# Recognizing a helical patch on a pyrophosphokinase

The site posed a problem of mixed chemistry: a binder had to cover a nonpolar patch while accommodating the charges around it. The target was 2-amino-4-hydroxy-6-hydroxymethyldihydropteridine pyrophosphokinase from Planctomycetaceae, and the starting design was a 78-residue minibinder.

Target sequence: MADEQVANRVYFSLGSNIEAEKNLPAAVRQLQAFGNVAATSTVYETLPVGFADQPNFLNAAALLETPHTLAEILDVVVPAVERSLARVRDPAHPDGPRTIDLDVLLFNDVITRTERHTLPDPDILKHAFVAVPLAELDPSFLHPVTHETLATIAARLPIAAGDMRPRTDVRLA

Starting binder: DEEEFKSFEELLKALKKFLKAVKKNKDDKKKKKKDQKKFFELFMAYLKLIRQSNEEYKEIKEEIMEVMVEILEVIGEN

Co-folded model of the target and the binder:
């Protein structure tokens, strides 16, 4: 087997607040069809921001090693996974909602900005529910713009009381 | 490669055949890795056709995506 092809490293944020205990692991399993899932984070339960009476989110991160280009990841892989999980149905809810958010946070050390995409994703520097799981995958990785380690970024972001509860009962791989 | 696809229609036919095979053998653990590898190869073939094609073929590209999504659902259940 020729597994020695140089691979791109794609860091994903995963989020869900509908059937999230099923949908997050399913997303990781589907990513395996597109490469090697080299690492997954702890799953965190996070409080909804803004409007009342939303279910809590589960948030996590995953690292995919893949031969696919950034364009292929953004335009084909991510939509395929999100669409696939939107079609997973409970017999009691025949038209199950599309509830997985799969976002690219980093692609290697690429810095790019288009009308639809910015890498590194700005949310890395803004939200603990993004930065903390990401740092678990690769804590010493230097952010391409700020030159801080991911661990340092995660450590300085605020976490509200009751937020970011580890869900060790939810296994991603 | 002899198994390169010359058209989206040829690829769609191969994907539909593969989907039938995956569904028939979904509980066969010996076939799991083989099916994942086959899906990856067909997906790479699709991406090659996209790179070689114009913006045309929206309807068949959508149909291909639907079949790949369905294959992905079956493979991912294991």
């Amino acid at each position: 087997m020729a597994d020695e092809q140089v691979a791109n490293r794609v860091y994903f944020s995963l989020g869900s607040n509908i059937e999230a205990e099923k949908n997050l692991p399913a997303a990781v399993r589907q990513l395996q069809a597109f490469g090697n899932v080299a690492a997954t984070s702890t799953v965190y339960e996070t409080l909804p921001v803004g409007f009342a009476d939303q279910p809590n989110f589960l948030n996590a991160a995953a690292l995919l090693e893949t031969p696919h280009t950034l364009a292929e990841i953004l335009d084909v892989v991510v939509p395929a996974v999100e669409r696939s999980l939107a079609r997973v149905r409970d017999p009691a809810h025949p038209d199950g909602p599309r509830t997985i958010d799969l976002d690219v946070l980093l692609f290697n050390d690429v810095i790019t900005r288009t009308e639809r995409h910015t890498l590194p994703d700005p949310d890395i520097l803004k939200h603990a529910f993004v930065a903390v799981p990401l740092a678990e995958l690769d804590p010493s990785f230097l952010h391409p713009v700020t030159h801080e380690t991911l661990a340092t970024i995660a450590a300085r972001l605020p976490i509200a009381a009751g937020d970011m509860r580890p869900r060790t009962d939810v296994r991603l791989a | 490669d002899e198994e390169e696809f010359k058209s989206f229609e040829e690829l769609l036919k191969a994907l539909k055949k593969f989907l039938k095979a995956v569904k028939k053998n979904k509980d066969d653990k010996k076939k799991k890795k083989k099916d994942q590898k086959k899906f990856f190869e067909l997906f790479m073939a699709y991406l090659k056709l996209i790179r070689q094609s114009n913006e045309e073929y929206k309807e068949i590209k959508e149909e291909i995506m639907e079949v790949m999504v369905e294959i992905l659902e079956v493979i991912g259940e294991n």

The binder's second and third helices lay across target residues A33, F34, V76, V77 and A80, which were bordered by R29, H68, E72 and R83. All structures and binding outcomes here are computed predictions, not measurements. Each trial mutated the running best binder and was compared with it.

## 1. K37M/F43Y/L72Y

In helix 2, K37 had no steady contact, while F43 lay against target F34, H68, V76 and V77. L72, in helix 3, met target Q30 and F34. Together the mutations made predicted binding far worse and left no reliable pose. The tyrosines may have crowded the patch or buried unpaired hydroxyls, but their effects were not separated.

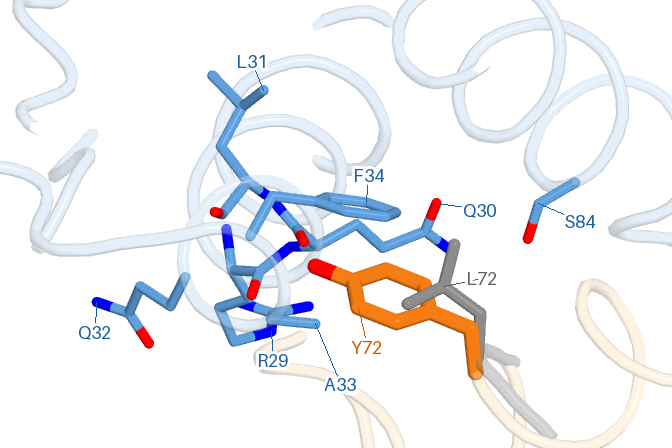
L72Y overlaid on the earlier pose near target Q30 and F34, with the old side chain gray, the new one orange and target residues blue. Throughout, dashed lines are the polar contacts of just the one model drawn; the text counts only contacts that most of the models share.

## 2. F40R

F40, in helix 2, rested on target F34, P67 and H68. The mutation gave a better predicted binder and became the running best. R40 hydrogen-bonded to the target backbone at Q32 and G35 and lay against A33. Elsewhere, binder M65 gained target V76, while the binder's M44 and E73 lost their links to target H68 and R87, respectively. Arginine's long reach and hydrogen-bond donors probably suited the exposed backbone at this helix end.

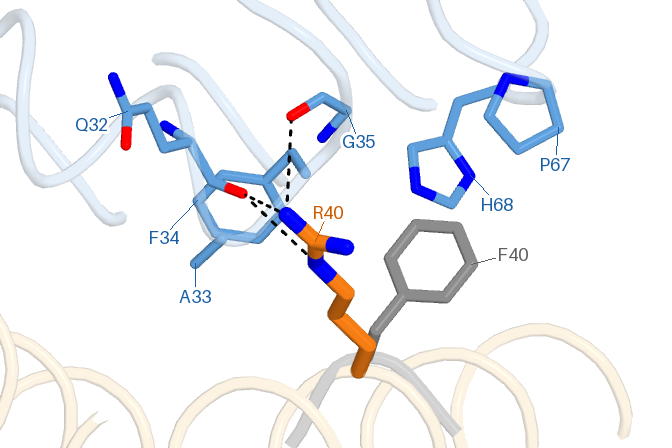
F40R with target Q32, A33, F34, G35, P67 and H68.

## 3. Y46H/L47V/E62K

Y46 grazed target V76, L47 contacted target H68 and E72, and E62 formed a salt bridge with target R83. The combination appeared to hurt modelled binding severely, and no dependable pose emerged. Lysine may have been repelled by R83, and valine may have fallen short of its partners.

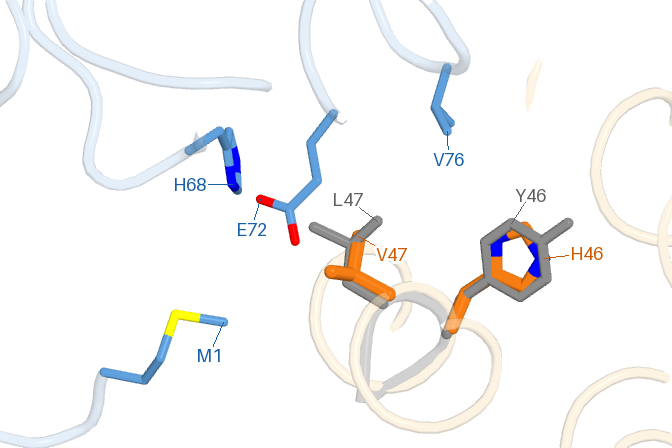
L47V and Y46H overlaid on the earlier pose near target H68, E72 and V76.

## 4. L47H

This trial changed only L47, the helix 2 neighbor of target H68 and E72. In the model, the variant bound far less favorably than the running best and could not be placed with confidence. A flat, polar ring was presumably a poor substitute for leucine's aliphatic surface.

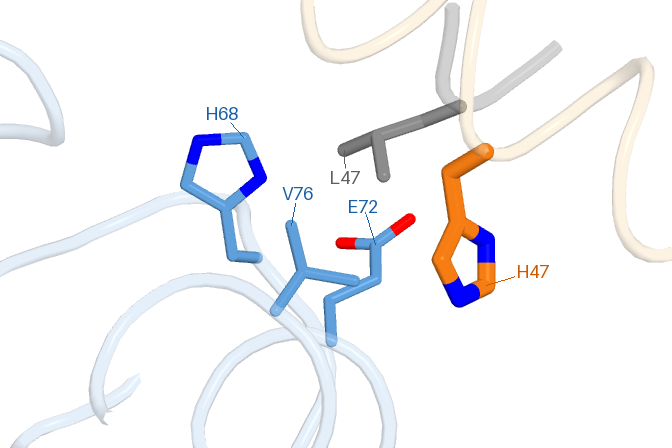
L47H with target H68, E72 and V76.

## 5. E66W

E66, in helix 3, formed salt bridges with target R83 and R87. The variant fell far below the running best in predicted binding, and its position was uncertain. Lost charge pairing, the bulk of the indole, or both could have been responsible.

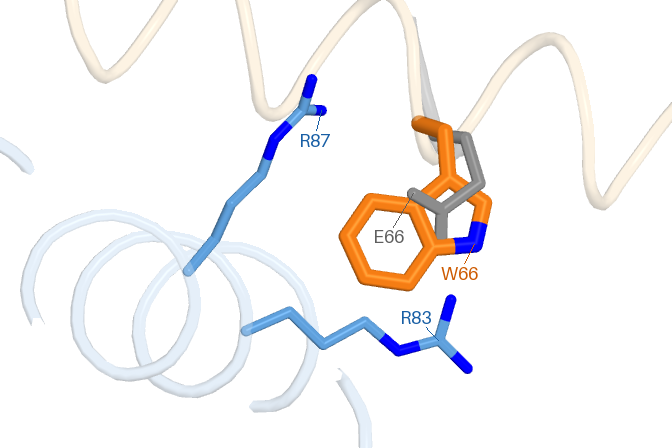
E66W with target R83 and R87.

## 6. R40N

R40 reached the target backbone at Q32 and G35 and touched A33. Asparagine made the design a much weaker predicted binder, without a trustworthy pose. It can also donate hydrogen bonds, but probably lacked both arginine's reach and the nonpolar surface of the original phenylalanine.

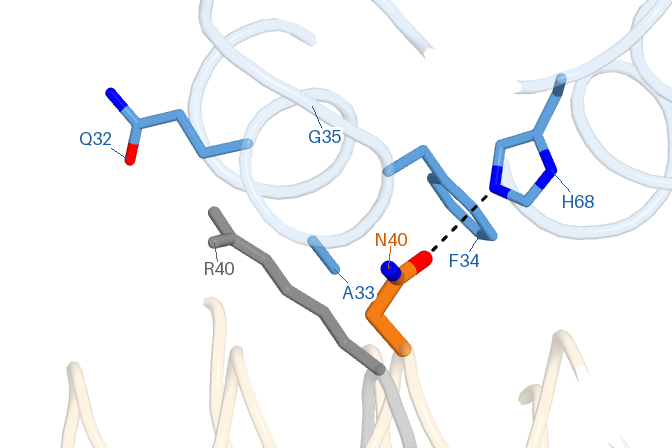
R40N with target Q32, A33, F34 and G35.

## 7. F43Y/M68I/N78H

F43 covered target F34, H68, V76 and V77. Binder M68 only brushed target V76, as terminal N78 did target R29. The result was a far worse predicted binder with no settled placement. F43Y had now appeared in two such variants, casting suspicion on its hydroxyl without isolating it.

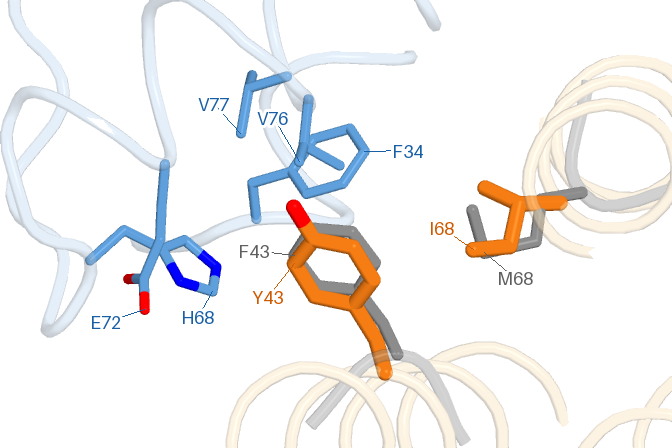
F43Y and M68I with target F34, H68, V76 and V77.

## 8. V69E/E70Y/E73D

In helix 3, V69 sat against target A80, R83 and S84. E70 skimmed target R87, and E73 lightly met target Q30, S84 and R87. These mutations seemed very damaging to computed binding, leaving the pose unresolved. Burying a carboxylate against A80 was one plausible cost, despite the arginine nearby.

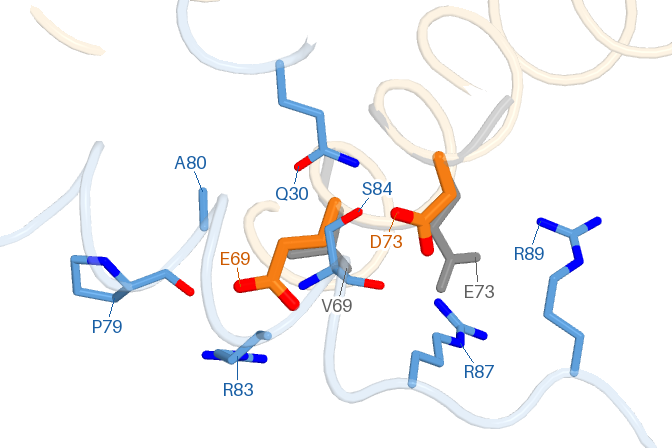
V69E and E73D overlaid on the earlier pose near target A80, R83, S84 and R87.

## 9. F39Y/L72Y/E77D

F39 lay on target A33 and F34, L72 touched target F34 and A80, and E77 had no lasting contact. The modelled variant bound much less favorably, with no convincing arrangement. Both tyrosines brought hydroxyls toward a nonpolar surface, and either might have disturbed it.

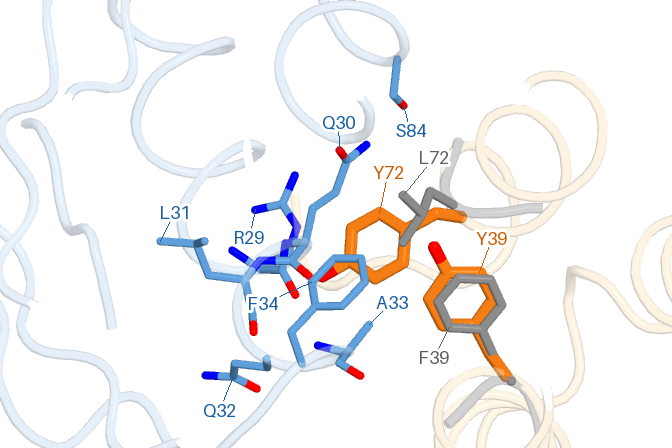
L72Y and F39Y overlaid on the earlier pose near target Q30, A33 and F34.

## 10. Q36D

Q36, in helix 2, leaned on target A33. The variant roughly matched the running best in predicted binding and was not kept. D36 made no steady contact, and binder L47 lost its contact with target H68. The glutamine's packing apparently contributed little.

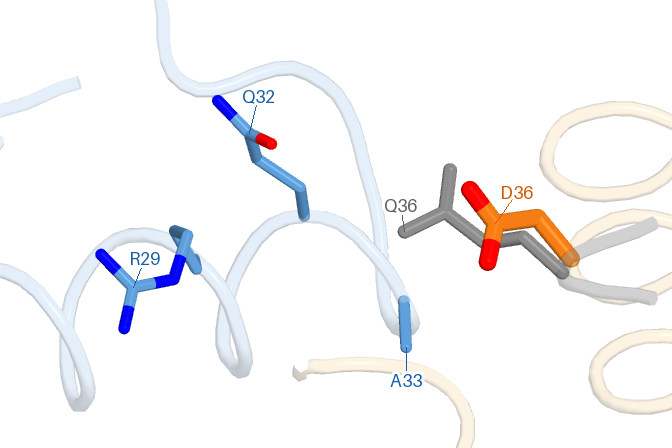
Q36D with target R29, Q32 and A33.

## 11. E66Y/E70R/L72F

E66 paired with target R83 and R87, E70 grazed R87, and L72 contacted target F34 and A80. Together the mutations made expected binding far worse, and no reliable complex formed in the model. Exchanging two acids for a neutral and a basic residue probably suited the arginines poorly. The ring at binder position 72 may also have been too large.

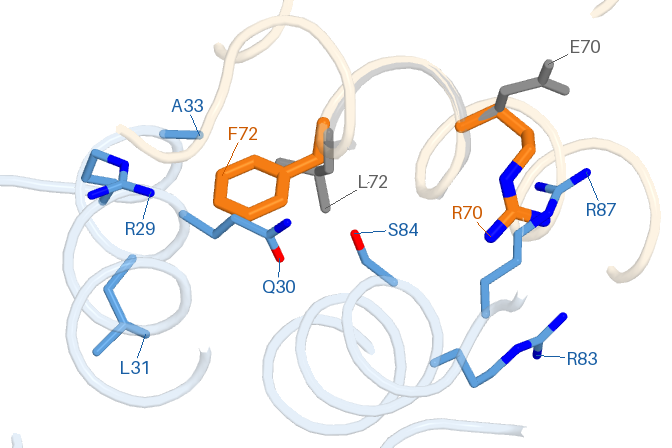
L72F and E70R overlaid on the earlier pose near target Q30, R83 and R87.

## 12. D1S/E63Q/N78D

Neither D1 nor E63 had a steady target contact, and N78 only brushed target R29. The combination gave a far better predicted binder and became the running best. S1 and Q63 made no steady contacts either, but D78 settled against R29. Binder L72 gained a backbone hydrogen bond to target Q30, while binder E66 lost its salt bridge with target R83, suggesting that this pair was dispensable. An acid beside R29 was a plausible benefit, although no variant isolated it.

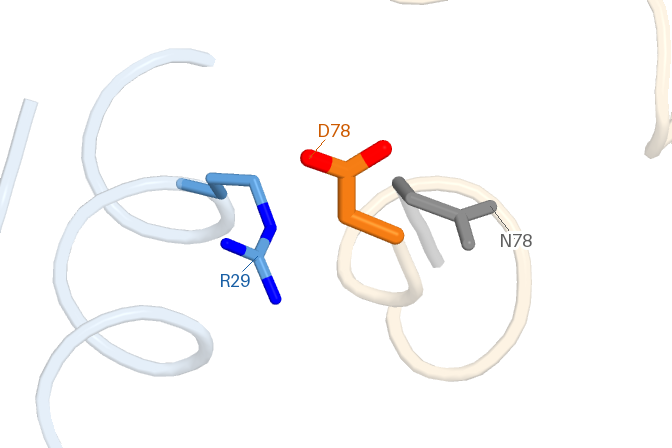
N78D with target R29.

## 13. F43V

F43 spanned target F34, H68, V76 and V77. Valine appeared to hurt predicted binding. V43 retained only F34, and binder F39 lost its own contact with that residue. Binder M44, Y46 and E66 picked up target P67, V76 and R83, respectively, but this apparently did not make up for the missing ring. Nonpolar character alone seemed insufficient here.

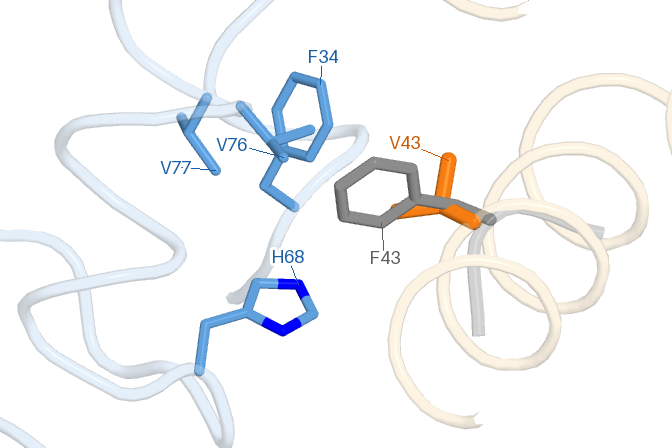
F43V with target F34, H68, V76 and V77.

## 14. Q36I

In the running best, Q36 now hydrogen-bonded to target Q32. The modelled variant bound more favorably and became the new running best. I36 only skimmed target Q32 and A33, and binder K32 came close to the like-charged target R29. These contacts did not explain the gain.

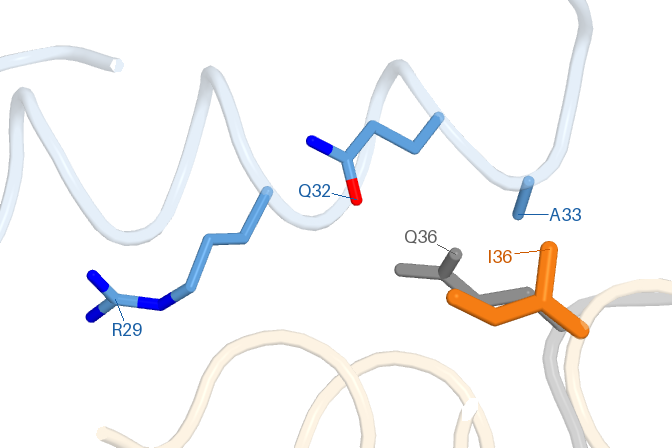
Q36I with target R29, Q32 and A33.

## 15. I75L

I75, in helix 3, lightly touched target R29, Q30 and A33. The variant stood about level with the running best in predicted binding and was not adopted. L75 grazed only R29. This peripheral position seemed indifferent to the branching of its aliphatic side chain.

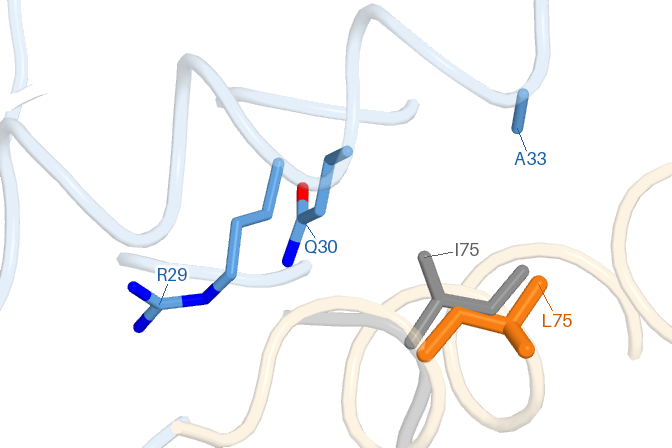
I75L with target R29, Q30 and A33.

## 16. F39L/F43Q/I75E

F39 covered target A33 and F34, F43 bridged target F34, H68, V76 and V77, and I75 skirted target R29, Q30 and A33. The mutations made predicted binding much worse, with no credible pose. Removing both rings probably left the patch poorly covered, though I75E may have contributed.

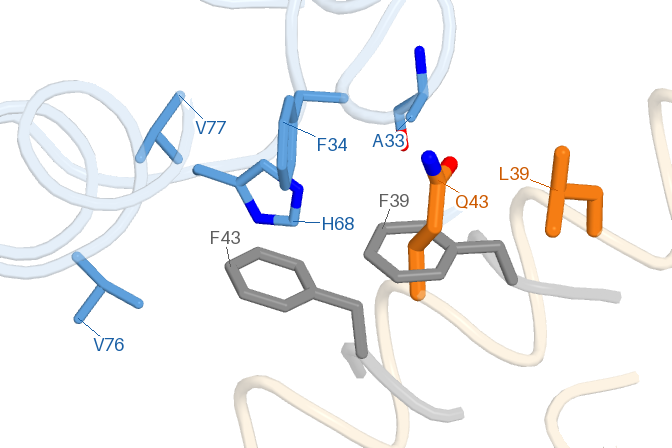
F43Q and F39L overlaid on the earlier pose near target A33, F34, H68, V76 and V77.

## 17. F39H/E62F/I75T

F39 rested on target A33 and F34, E62 paired with target R83, and I75 brushed target R29, Q30 and A33. The outcome was a far worse predicted binder whose placement was uncertain. Added polarity over the patch and loss of the salt bridge were both possible causes.

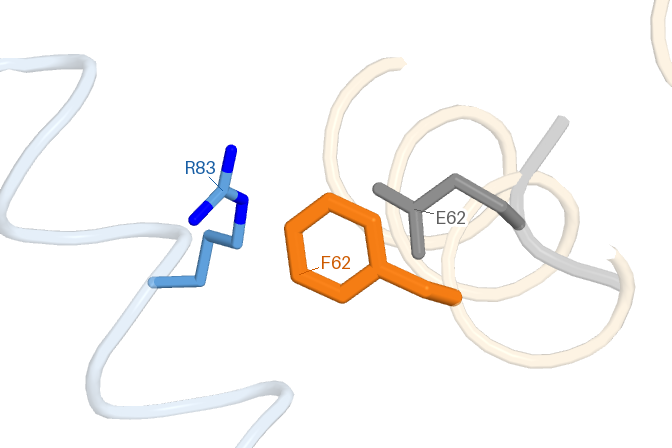
E62F with target R83.

## What the target wants from a binder

The best design came from trial 14 and carried D1S/Q36I/F40R/E63Q/N78D. Its predicted binding was far better than that of the starting design, and its interface was modelled with confidence.

Final binder: SEEEFKSFEELLKALKKFLKAVKKNKDDKKKKKKDIKKFRELFMAYLKLIRQSNEEYKEIKEQIMEVMVEILEVIGED

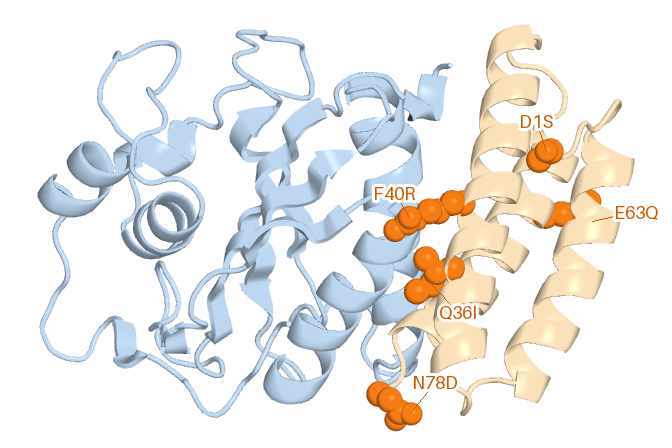
The final complex, with the target pale blue, the binder pale orange and side chains that differ from the start as orange spheres.

The predictions favored a closely fitted nonpolar center. Binder F43 spanned target F34, H68, V76 and V77, with F39 beside it and the aliphatic L47, M65, V69 and L72 around it. Single mutations supported phenylalanine over valine at position 43 and leucine over histidine at 47. Evidence at 39, 69 and 72 came only from combinations, and M65 was never varied.

At the rim, the predictions favored arginine at binder position 40, long enough to reach the target backbone at Q32 and G35. Binder R51 and E62 supplied opposite charges to target E72 and R83. Isoleucine was preferred at 36 for unclear reasons, and aspartate at 78, near target R29, belonged to a favorable combination.

The changes to avoid, by the same predictions, were a short polar side chain at binder position 40, a small one at 43, histidine at 47 and tryptophan at 66. More tentatively, they disfavored polar groups in the center, aromatic rings at 72 and replacing the acids that faced the target's arginines with basic or aromatic residues.